User: What is this target, and where on it does the nanobody sit? These are the sequences I'm starting from.
Target: MTSLAFRSFSISSEPEILDDVLKPDRNLAVWKRDNNSGFDAVLDNAPTDFRFTAPKSHLPDLLPSKMDAHGFVRSATRTAFEADIIGLATRYCTLLSLNELEVRLELVTTNSCRKWHSDYVRARLISTYVGQGTQWLDGSDAIRVKQGLDPIHVHSMKAGDVGIFKGKLATNTPAIHRSPPIGGSGETRLLLVLNPPEER
Starting nanobody: EVQLVESGGGLVQAGGSLRLSCAASGFTLSNTLTYWYRQAPGKEREWVAAITPAGRTVYADSVKGRFTISRDNSKNTVYLQMNSLKPEDTAVYYCNVLLFRGRVGVNEYWGQGTQVTVSS

The two are predicted to dock like this:
Amino acid sequence: MTSLAFRSFSISSEPEILDDVLKPDRNLAVWKRDNNSGFDAVLDNAPTDFRFTAPKSHLPDLLPSKMDAHGFVRSATRTAFEADIIGLATRYCTLLSLNELEVRLELVTTNSCRKWHSDYVRARLISTYVGQGTQWLDGSDAIRVKQGLDPIHVHSMKAGDVGIFKGKLATNTPAIHRSPPIGGSGETRLLLVLNPPEER
Amino acid sequence: EVQLVESGGGLVQAGGSLRLSCAASGFTLSNTLTYWYRQAPGKEREWVAAITPAGRTVYADSVKGRFTISRDNSKNTVYLQMNSLKPEDTAVYYCNVLLFRGRVGVNEYWGQGTQVTVSS
């Protein structure tokens, strides 16, 4: 524990760190993945965004079908990319006790989520495969931003890192985060977002 | 009607053991996130342990290695095995269950609590 700040997040290179979102005094867990890169080629042939909701057991068939329909060229790189998404979905669903999930694969070239915010969900998994990763605030800076002040220390995920962010449905102190401001830079971000399904 | 009933509390000497139970009726624990919390006199309530349907567990640092949370789905009951008890563990222990429904929000249920007193 540092003497300077209250920590509301956990971070480690071990995948089990993601379990820390179960702790009531944590609103974010970050799994650092040093060697999860090399997916730039997935963007060849200018694919398009997609999202869908499905049982996790259907992902091995449905995800490749969605990739085909949205212009992602088949390759060994795409096979590895799909396997990583399925593995993350399995971890996410196990942790949140879900049989179904929403999968979003987003191509972002704007600052559309540049404001500090939290989400109306129980918890959301975010990983950036290409480009700059999601930024987040600790508890003291989240309070400052709510009061209209600038944050003192902005934390950033790297490409390949995985974050599970508690939302407003899980806590009164949800994880405050944003997309990095990249509008006009020519950069494209490829990010995965996993959510619980909508109430039926 | 939803109910959570804790039991198994009592008076025990330091170094001893107790097993607390939280029995649920009106819903199944196998689909929920279950916590144990405790509150000592004059102190804020603090979490102790959590278990998911998949059996994933986390513990507060103050009890890690001494307490074990578990669930028996056939009895719809969550347990807290407390070993190597210390006077500092003296508190009312509460079972807390969270039920999530996507974007509808969280339903939160609490039991009435069971007293644990650890004497030196």
């Amino acid at each position: 524990m540092t003497s300077l700040a209250f920590r509301s997040f956990s971070i480690s290179s071990e995948p089990e760190i993601l379990d820390d979102v179960l702790k009531p005094d944590r609103n974010l867990a970050v799994w650092k993945r040093d060697n999860n890169s090399g997916f730039d080629a997935v963007l060849d042939n200018a694919p398009t965004d997609f999202r869908f909701t499905a049982p996790k057991s259907h992902l091995p068939d449905l995800l490749p079908s969605k990739m085909d329909a949205h212009g992602f060229v088949r390759s060994a790189t795409r096979t590895a990319f799909e396997a990583d998404i399925i593995g993350l979905a399995t971890r996410y669903c196990t942790l949140l006790s879900l049989n179904e999930l929403e999968v979003r694969l987003e191509l972002v070239t704007t600052n559309s989520c540049r404001k500090w915010h939290s989400d109306y969900v129980r918890a959301r998994l975010i990983s950036t495969y290409v480009g700059q990763g999601t930024q987040w605030l600790d508890g003291s800076d989240a309070i400052r931003v709510k009061q209209g002040l600038d944050p003192i220390h902005v934390h950033s995920m790297k490409a390949g890192d995985v974050g599970i962010f508690k939302g407003k449905l899980a806590t009164n102190t949800p994880a405050i985060h944003r997309s990095p401001p990249i509008g006009g830079s020519g950069e494209t971000r490829l990010l995965l977002v996993l959510n619980p399904p909508e109430e039926r | 009607e939803v109910q959570l009933v804790e039991s198994g509390g009592g008076l025990v000497q330091a170094g001893g053991s107790l097993r607390l139970s939280c029995a649920a009726s009106g819903f199944t624990l196998s689909n929920t996130l279950t916590y144990w919390y405790r509150q000592a006199p004059g102190k804020e309530r603090e979490w102790v342990a959590a278990i998911t349907p998949a059996g994933r567990t986390v513990y507060a640092d103050s009890v890690k290695g001494r307490f074990t949370i578990s669930r028996d789905n056939s009895k719809n009951t969550v347990y807290l095995q407390m070993n190597s008890l210390k006077p500092e563990d003296t508190a009312v222990y509460y079972c807390n269950v969270l039920l999530f429904r996507g974007r509808v929000g969280v339903n939160e249920y609490w039991g009435q609590g069971t007293q644990v007193t650890v004497s030196s």

Reply: The target is a DUF1826 domain-containing protein from Erythrobacteraceae, possibly just one domain of it. Numbering simply runs along each chain. Everything here, structures and binding outcomes alike, is estimated by computation from predicted interfaces; nothing has been measured.

The modelled site mixes greasy and charged features. On the target, L22 offers a greasy contact between acidic D19 and basic K23, with P24 next door. R122 and acidic E198 lie elsewhere on the surface. In the starting nanobody, L33 and Y35 (CDR1) and T52 (CDR2) pack against L22 or P24, and Y35 also hydrogen-bonds to the backbone of L22. W47, from the framework, covers K23 and P24. In CDR2, R56 pairs with D19 and V58 lies over D19, L22 and K23. In CDR3, F100 rests on R122 and R103 pairs with E198.

User: Take CDR3 first, with two edits together: G102F and R103G. What are they likely to do to binding?

Reply: In the starting design, the binder's G102 has no lasting contact, while R103 packs on the target's E198 and forms a salt bridge with it.

The pair is likely to diminish binding, and by a lot. The model finds no placement it trusts for F102 or G103. Glycine can't replace arginine's charge, and F102 adds a bulky ring, but with both changed at once the loss can't be assigned to either.

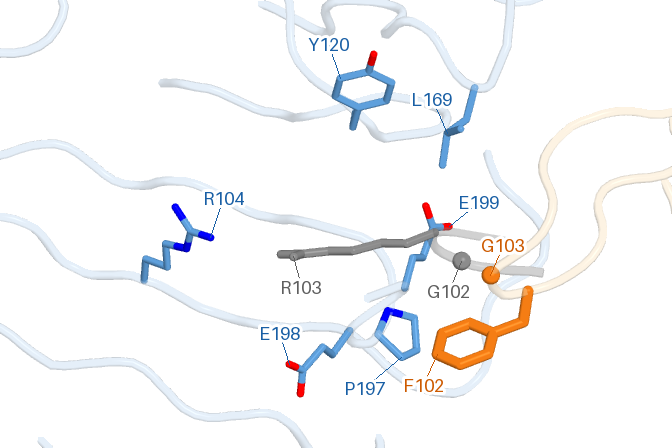
R103G and G102F near target residues R104, Y120, L169, P197, E198 and E199, with old side chains gray, new ones orange and target residues blue. Each close-up shows one of several predicted models, with close polar atoms joined by dashes; the description keeps to bonds found in a majority of the models.

User: Next, Y35F in CDR1 together with F100G in CDR3. How would that variant bind compared with the running best?

Reply: The running best is still the starting design. There, Y35 packs on the target's P24 and hydrogen-bonds to the backbone of L22, while F100 packs on R122.

The variant is predicted to bind far more weakly than the running best, with no dependable pose for either new residue. F35 keeps the ring but lacks the hydroxyl, and G100 has no side chain at all. Either could hurt, and this step can't separate them.

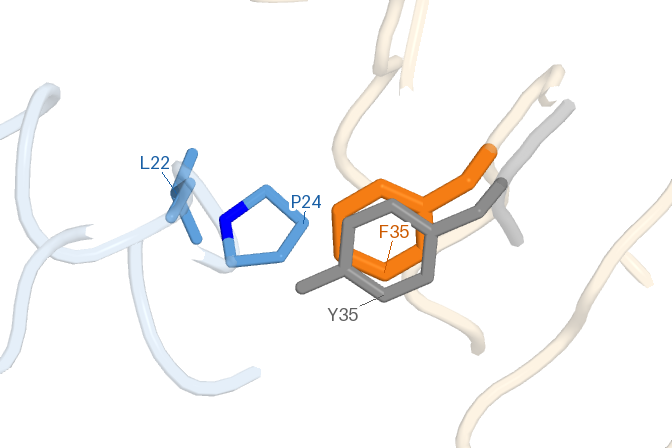
Y35F, with target residues L22 and P24.

User: Then I hope you don't mind my asking about F100G by itself: does it reduce how well the binder holds onto the target?

Reply: The old residue is the same F100, whose ring packs on the target's R122.

Yes, the predicted hold is greatly reduced, and again no reliable pose emerges. So this edit alone is enough for a large predicted loss. The likely reason is that glycine has no ring to lay against R122.

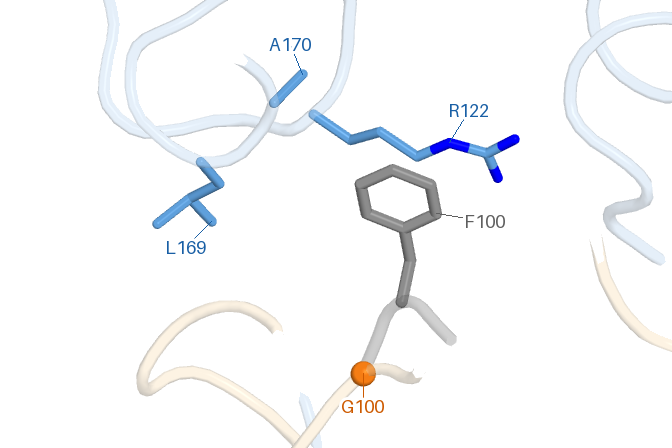
F100G laid onto the earlier design's pose, with target residues R122, L169 and A170.

User: Back to position 103, with R103T. Would that variant bind the target less or more avidly than the running best?

Reply: R103 still packs on E198 and pairs with its negative charge.

Less avidly, by prediction, though the drop is plain rather than drastic. T103 packs on the target's P197, E198 and E199 and hydrogen-bonds to the backbone of E198. The charge pair is gone, but other contacts replace it, so the contacts don't clearly explain the loss.

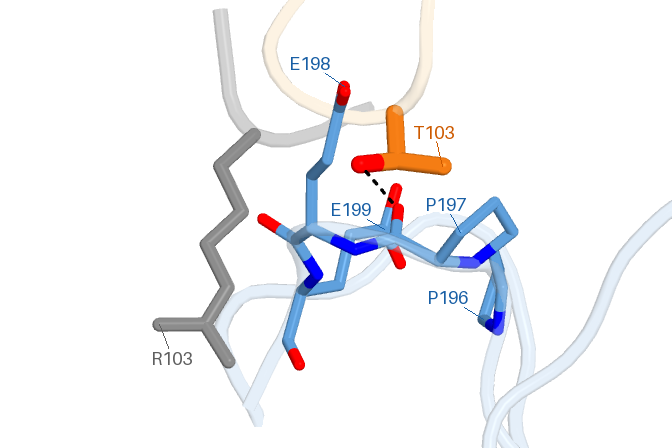
R103T, with the old binder laid onto the new pose and target residues P196, P197, E198 and E199.

User: And G105K, also in CDR3: good idea or bad idea for binding?

Reply: G105 makes no lasting contact with the target.

Good idea: predicted affinity rises, and G105K joins the running best. The new K105 only grazes the target's L169, which is little to explain the gain. Its positive charge may suit a surface that carries acidic residues such as E198 and E199, but that is an inference.

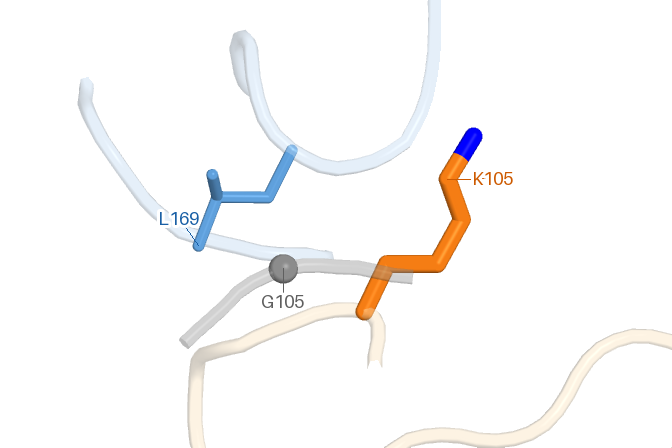
G105K, with target residue L169.

User: With K105 in place, consider Y35M. Does it make the binder stick better to the target?

Reply: Y35 keeps its role in the new running best, packing on P24 and hydrogen-bonding to the backbone of L22.

No, it is predicted to make binding much worse, and the model can't settle M35 into a convincing position. Methionine is greasy and flexible, but it has neither tyrosine's ring nor its hydroxyl, so it probably can't do both of tyrosine's jobs.

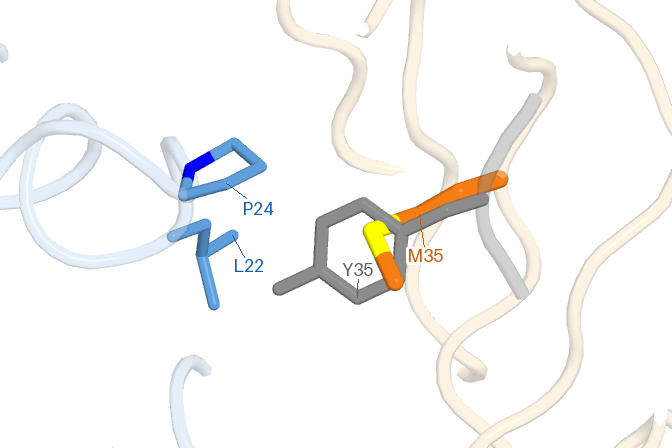
Y35M, with target residues L22 and P24.

User: What's R103Y likely to do to binding?

Reply: R103 is engaged differently now. It forms a salt bridge with the target's E102, packs on V121, P196 and E198, and hydrogen-bonds to the backbone of P196. It also sits near the target's R104, a like charge.

R103Y is likely to diminish binding severely. No trustworthy placement is found for Y103. Tyrosine can't pair with E102 as arginine does, and its bulky ring may fit poorly here.

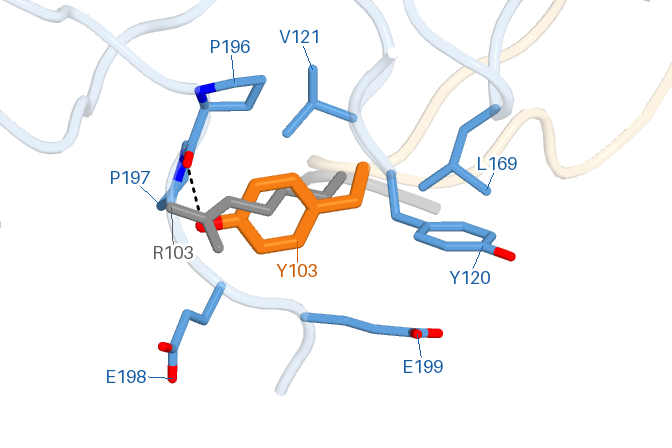
R103Y, with target residues including E102's neighbors in the modelled site, Y120, V121, L169, P196, P197, E198 and E199.

User: Over to CDR2 and Y59F. How does that variant bind the target compared with the running best?

Reply: Y59 makes only a marginal contact with the target's K23.

It is predicted to bind far more weakly than the running best. Yet F59 touches K23 just as lightly as before. The one listed change is elsewhere: the binder's K64 now lies near K23, and two positive charges repel. That may contribute, but it hardly accounts for so large a drop.

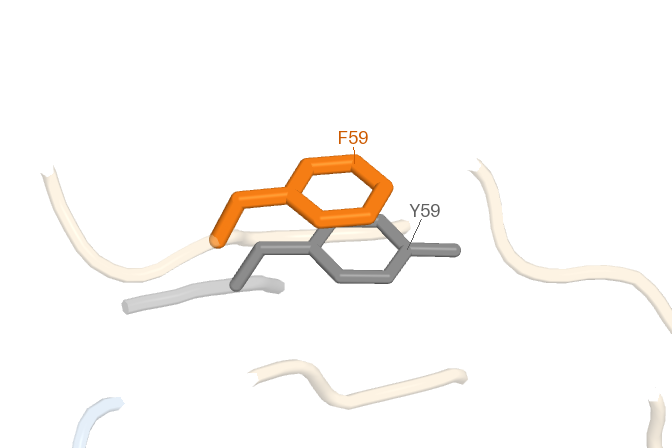
Y59F, with no target residue close enough to be drawn.

User: R56N is nearby in CDR2. Does it reduce how well the binder holds onto the target?

Reply: R56 forms a salt bridge with the target's D19 and packs on T94, but it also lies close to R91, another positive charge.

No, the predicted hold is essentially unaffected. N56 packs on L95 instead. Losing the attraction to D19 may be offset by losing the repulsion from R91, which would fit an even result.

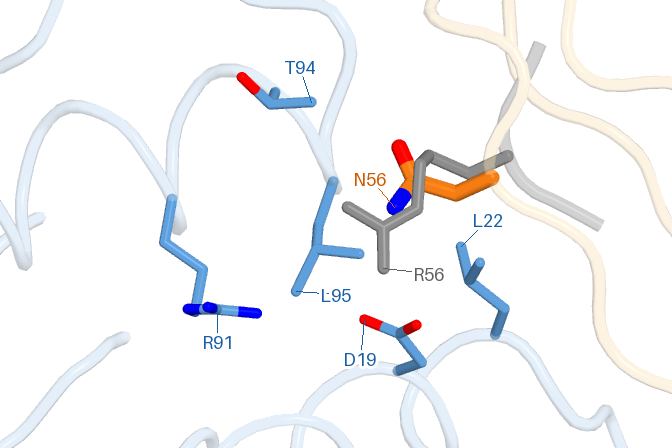
R56N, with target residues D19, L22, R91, T94 and L95.

User: May I return to CDR1 with Y35L? Is that variant less or more avid for the target than the running best?

Reply: The residue being replaced is again Y35, with its packing on P24 and its hydrogen bond to the backbone of L22.

Far less avid, according to the predictions, and L35 gets no pose worth relying on. Like methionine, leucine is greasy but has no hydroxyl and no aromatic ring. That points the same way as Y35M: grease alone seems not to be enough here.

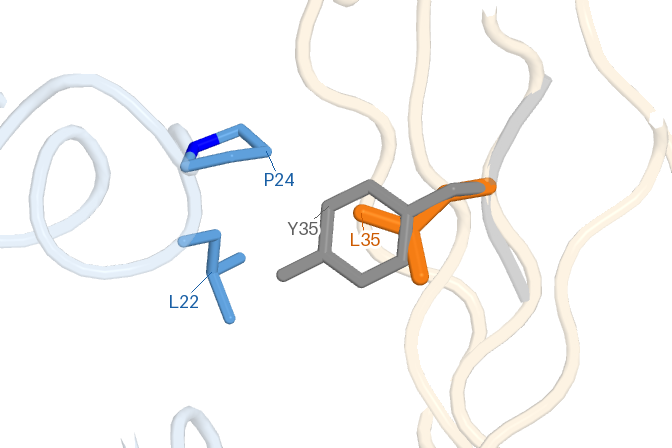
Y35L laid onto the earlier design's pose, with target residues L22 and P24.

User: What about R101N in CDR3: good idea or bad idea for binding?

Reply: R101 has just a faint contact with the target's E199.

Neither, really: predicted binding holds steady, so the running best stays as it is. N101 has no lasting contact, the pose shifts, and the binder's F100 now also packs on the target's S97. Little was at stake at position 101, and that new packing may make up for what was lost.

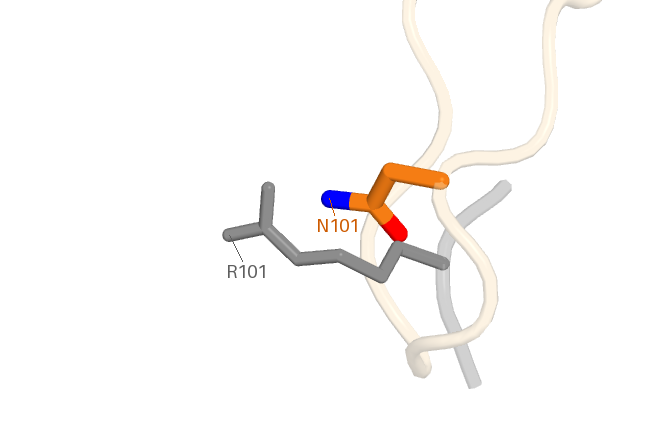
R101N, with the old binder laid onto the new pose and no target residue close enough to be drawn.

User: And R101L at the same position? Does it make the binder stick better?

Reply: The starting point is the same: R101, lightly touching E199.

No, it is predicted to make binding worse, by a plain margin. L101, like N101, has no lasting contact with the target. The difference may be polarity, since a greasy side chain with nothing to pack on gains little, whereas asparagine is at ease in water.

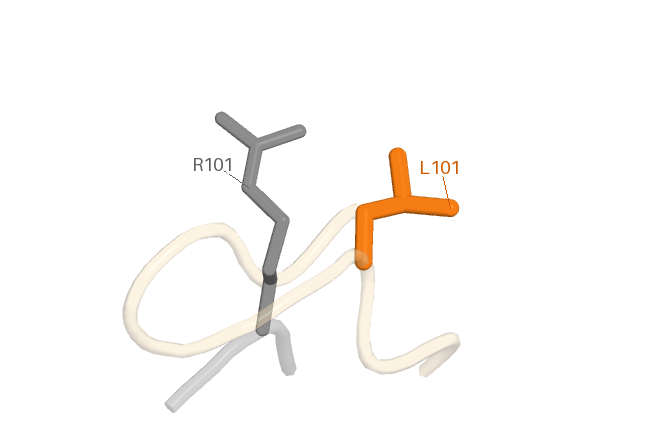
R101L, with the old binder laid onto the new pose and no target residue close enough to be drawn.

User: Now two CDR3 edits together, F100H and R103V. What are they likely to do to binding?

Reply: F100 packs on the target's R122. R103 pairs with E102, packs on V121, P196 and E198, and hydrogen-bonds to the backbone of P196, with R104 close by.

They are likely to diminish binding drastically, and neither H100 nor V103 gets a believable pose. Histidine is a smaller, more polar ring than phenylalanine, and valine carries no charge. Either change could matter, and the step doesn't tell them apart.

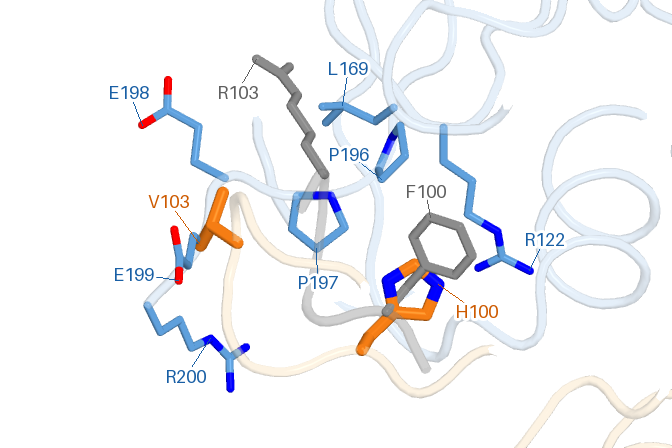
R103V and F100H laid onto the earlier design's pose, with target residues R122, L169, P196, P197, E198, E199 and R200.

User: Same two positions, but F100Y with R103F. How does this variant bind compared with the running best?

Reply: The old contacts are unchanged: F100 on R122, and R103 with E102, V121, P196 and E198.

It is predicted to bind far more weakly than the running best, with no firm pose for Y100 or F103. F100Y keeps an aromatic ring, while R103F swaps a charge for a bulky greasy ring. The second looks the more disruptive, but that is only an inference from a joint result.

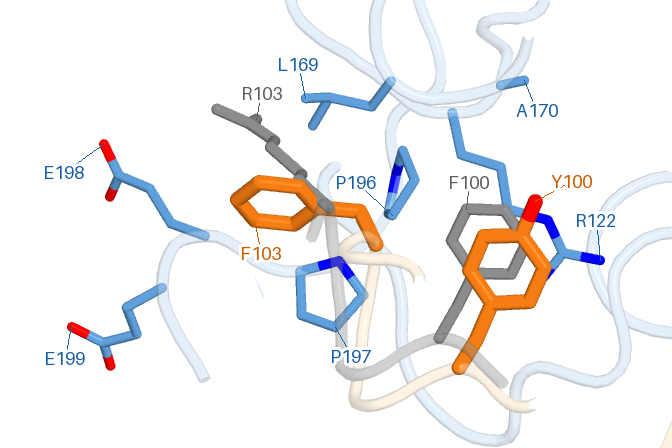
R103F and F100Y, with target residues R122, L169, A170, P196, P197, E198 and E199.

User: Let me pair F100Y with N31D in CDR1 instead. Does that reduce the binder's hold on the target?

Reply: N31 has no lasting contact with the target, and F100 packs on R122.

No, the predicted hold becomes much firmer, and both edits enter the running best. D31 still has no lasting contact, and Y100 packs on R122 as phenylalanine did. Tyrosine keeps the ring and adds a polar hydroxyl, which may suit a charged neighbor. Still, the contacts barely change, so they don't explain the size of the gain, and the two edits share the credit.

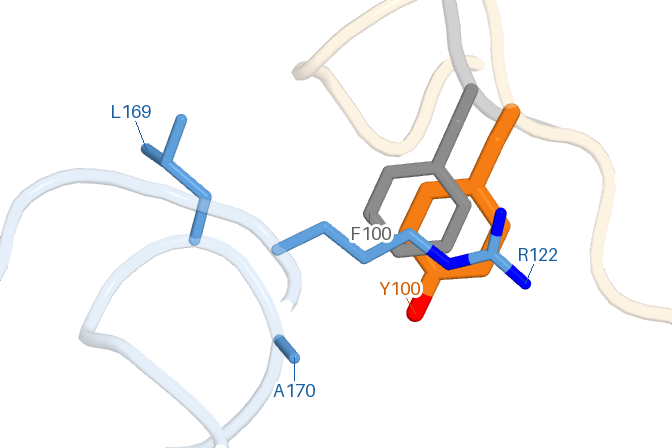
F100Y, with target residues R122, L169 and A170.

User: On that background, R103G alone. Would it bind the target less or more avidly than the running best?

Reply: R103 now has salt bridges with both E102 and E198, packs on V121, P196 and E198, and hydrogen-bonds to the backbone of P196.

More avidly, by prediction, so R103G is carried forward. This is surprising, because G103 only brushes L98, R122, L169, P196 and P197. The contacts lost don't explain a gain. Perhaps a small residue lets the loop settle more easily, but that remains a guess.

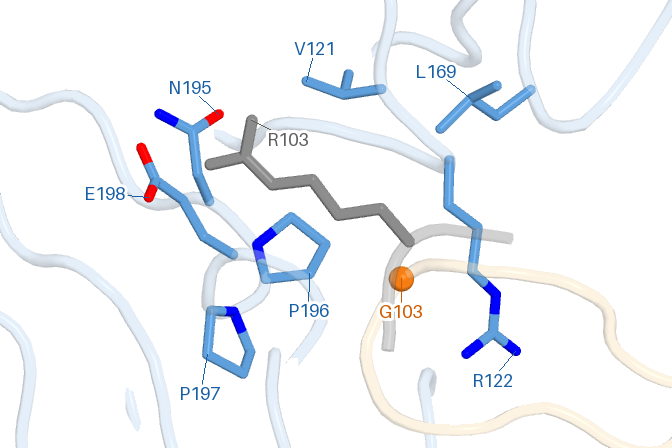
R103G, with target residues V121, R122, L169, N195, P196, P197 and E198.

User: Where does that leave the design?

Reply: The overall best carries N31D, F100Y, R103G and G105K, and is predicted to bind far better than the starting nanobody.
Final nanobody: EVQLVESGGGLVQAGGSLRLSCAASGFTLSDTLTYWYRQAPGKEREWVAAITPAGRTVYADSVKGRFTISRDNSKNTVYLQMNSLKPEDTAVYYCNVLLYRGGVKVNEYWGQGTQVTVSS
In its confidently modelled interface, Y35 and R56 keep their original partners. W47 now packs on D25 as well as K23 and P24, and hydrogen-bonds to D25. P53 packs on S97, Y100 on R122, and V104 on E199.

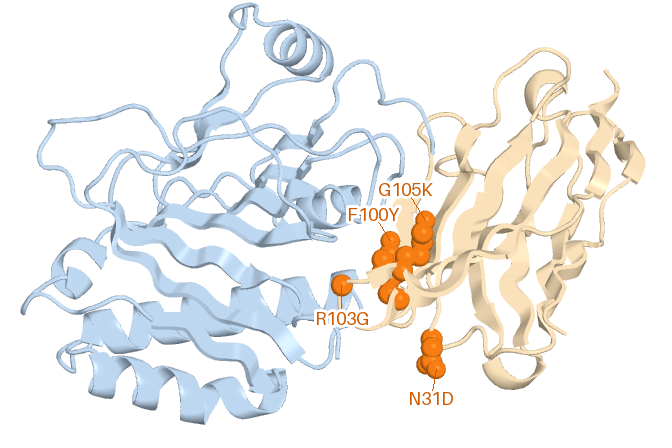
The whole final complex, with the target pale blue, the binder pale orange, and the side chains that differ from the start as orange spheres.

User: So what does this target want from a binder?

Reply: The predictions favor these choices.

Keep tyrosine at 35, where it meets L22 and P24. Methionine and leucine each cost a great deal, and phenylalanine did badly too, though only alongside F100G.

Keep an aromatic ring at 100, against R122. Glycine alone is very costly. Tyrosine is in the best design, but it arrived with N31D and also failed beside R103F, so its own effect is unproven.

Around L22, keep the CDR2 contacts of T52 and V58, and W47 over K23 and P24; none of these was varied. Keep Y59 as well, even though its contact is slight. R56 pairs with D19, but asparagine does about as well.

At 103, judge any edit by its background. Glycine helps in the latest design, yet failed earlier beside G102F. Threonine and tyrosine each hurt when tried alone, and valine and phenylalanine appeared only in failed pairs. A salt bridge there is not essential, and bulky rings look risky.

Lysine at 105 is favored. At 101, avoid leucine; arginine and asparagine come out about even.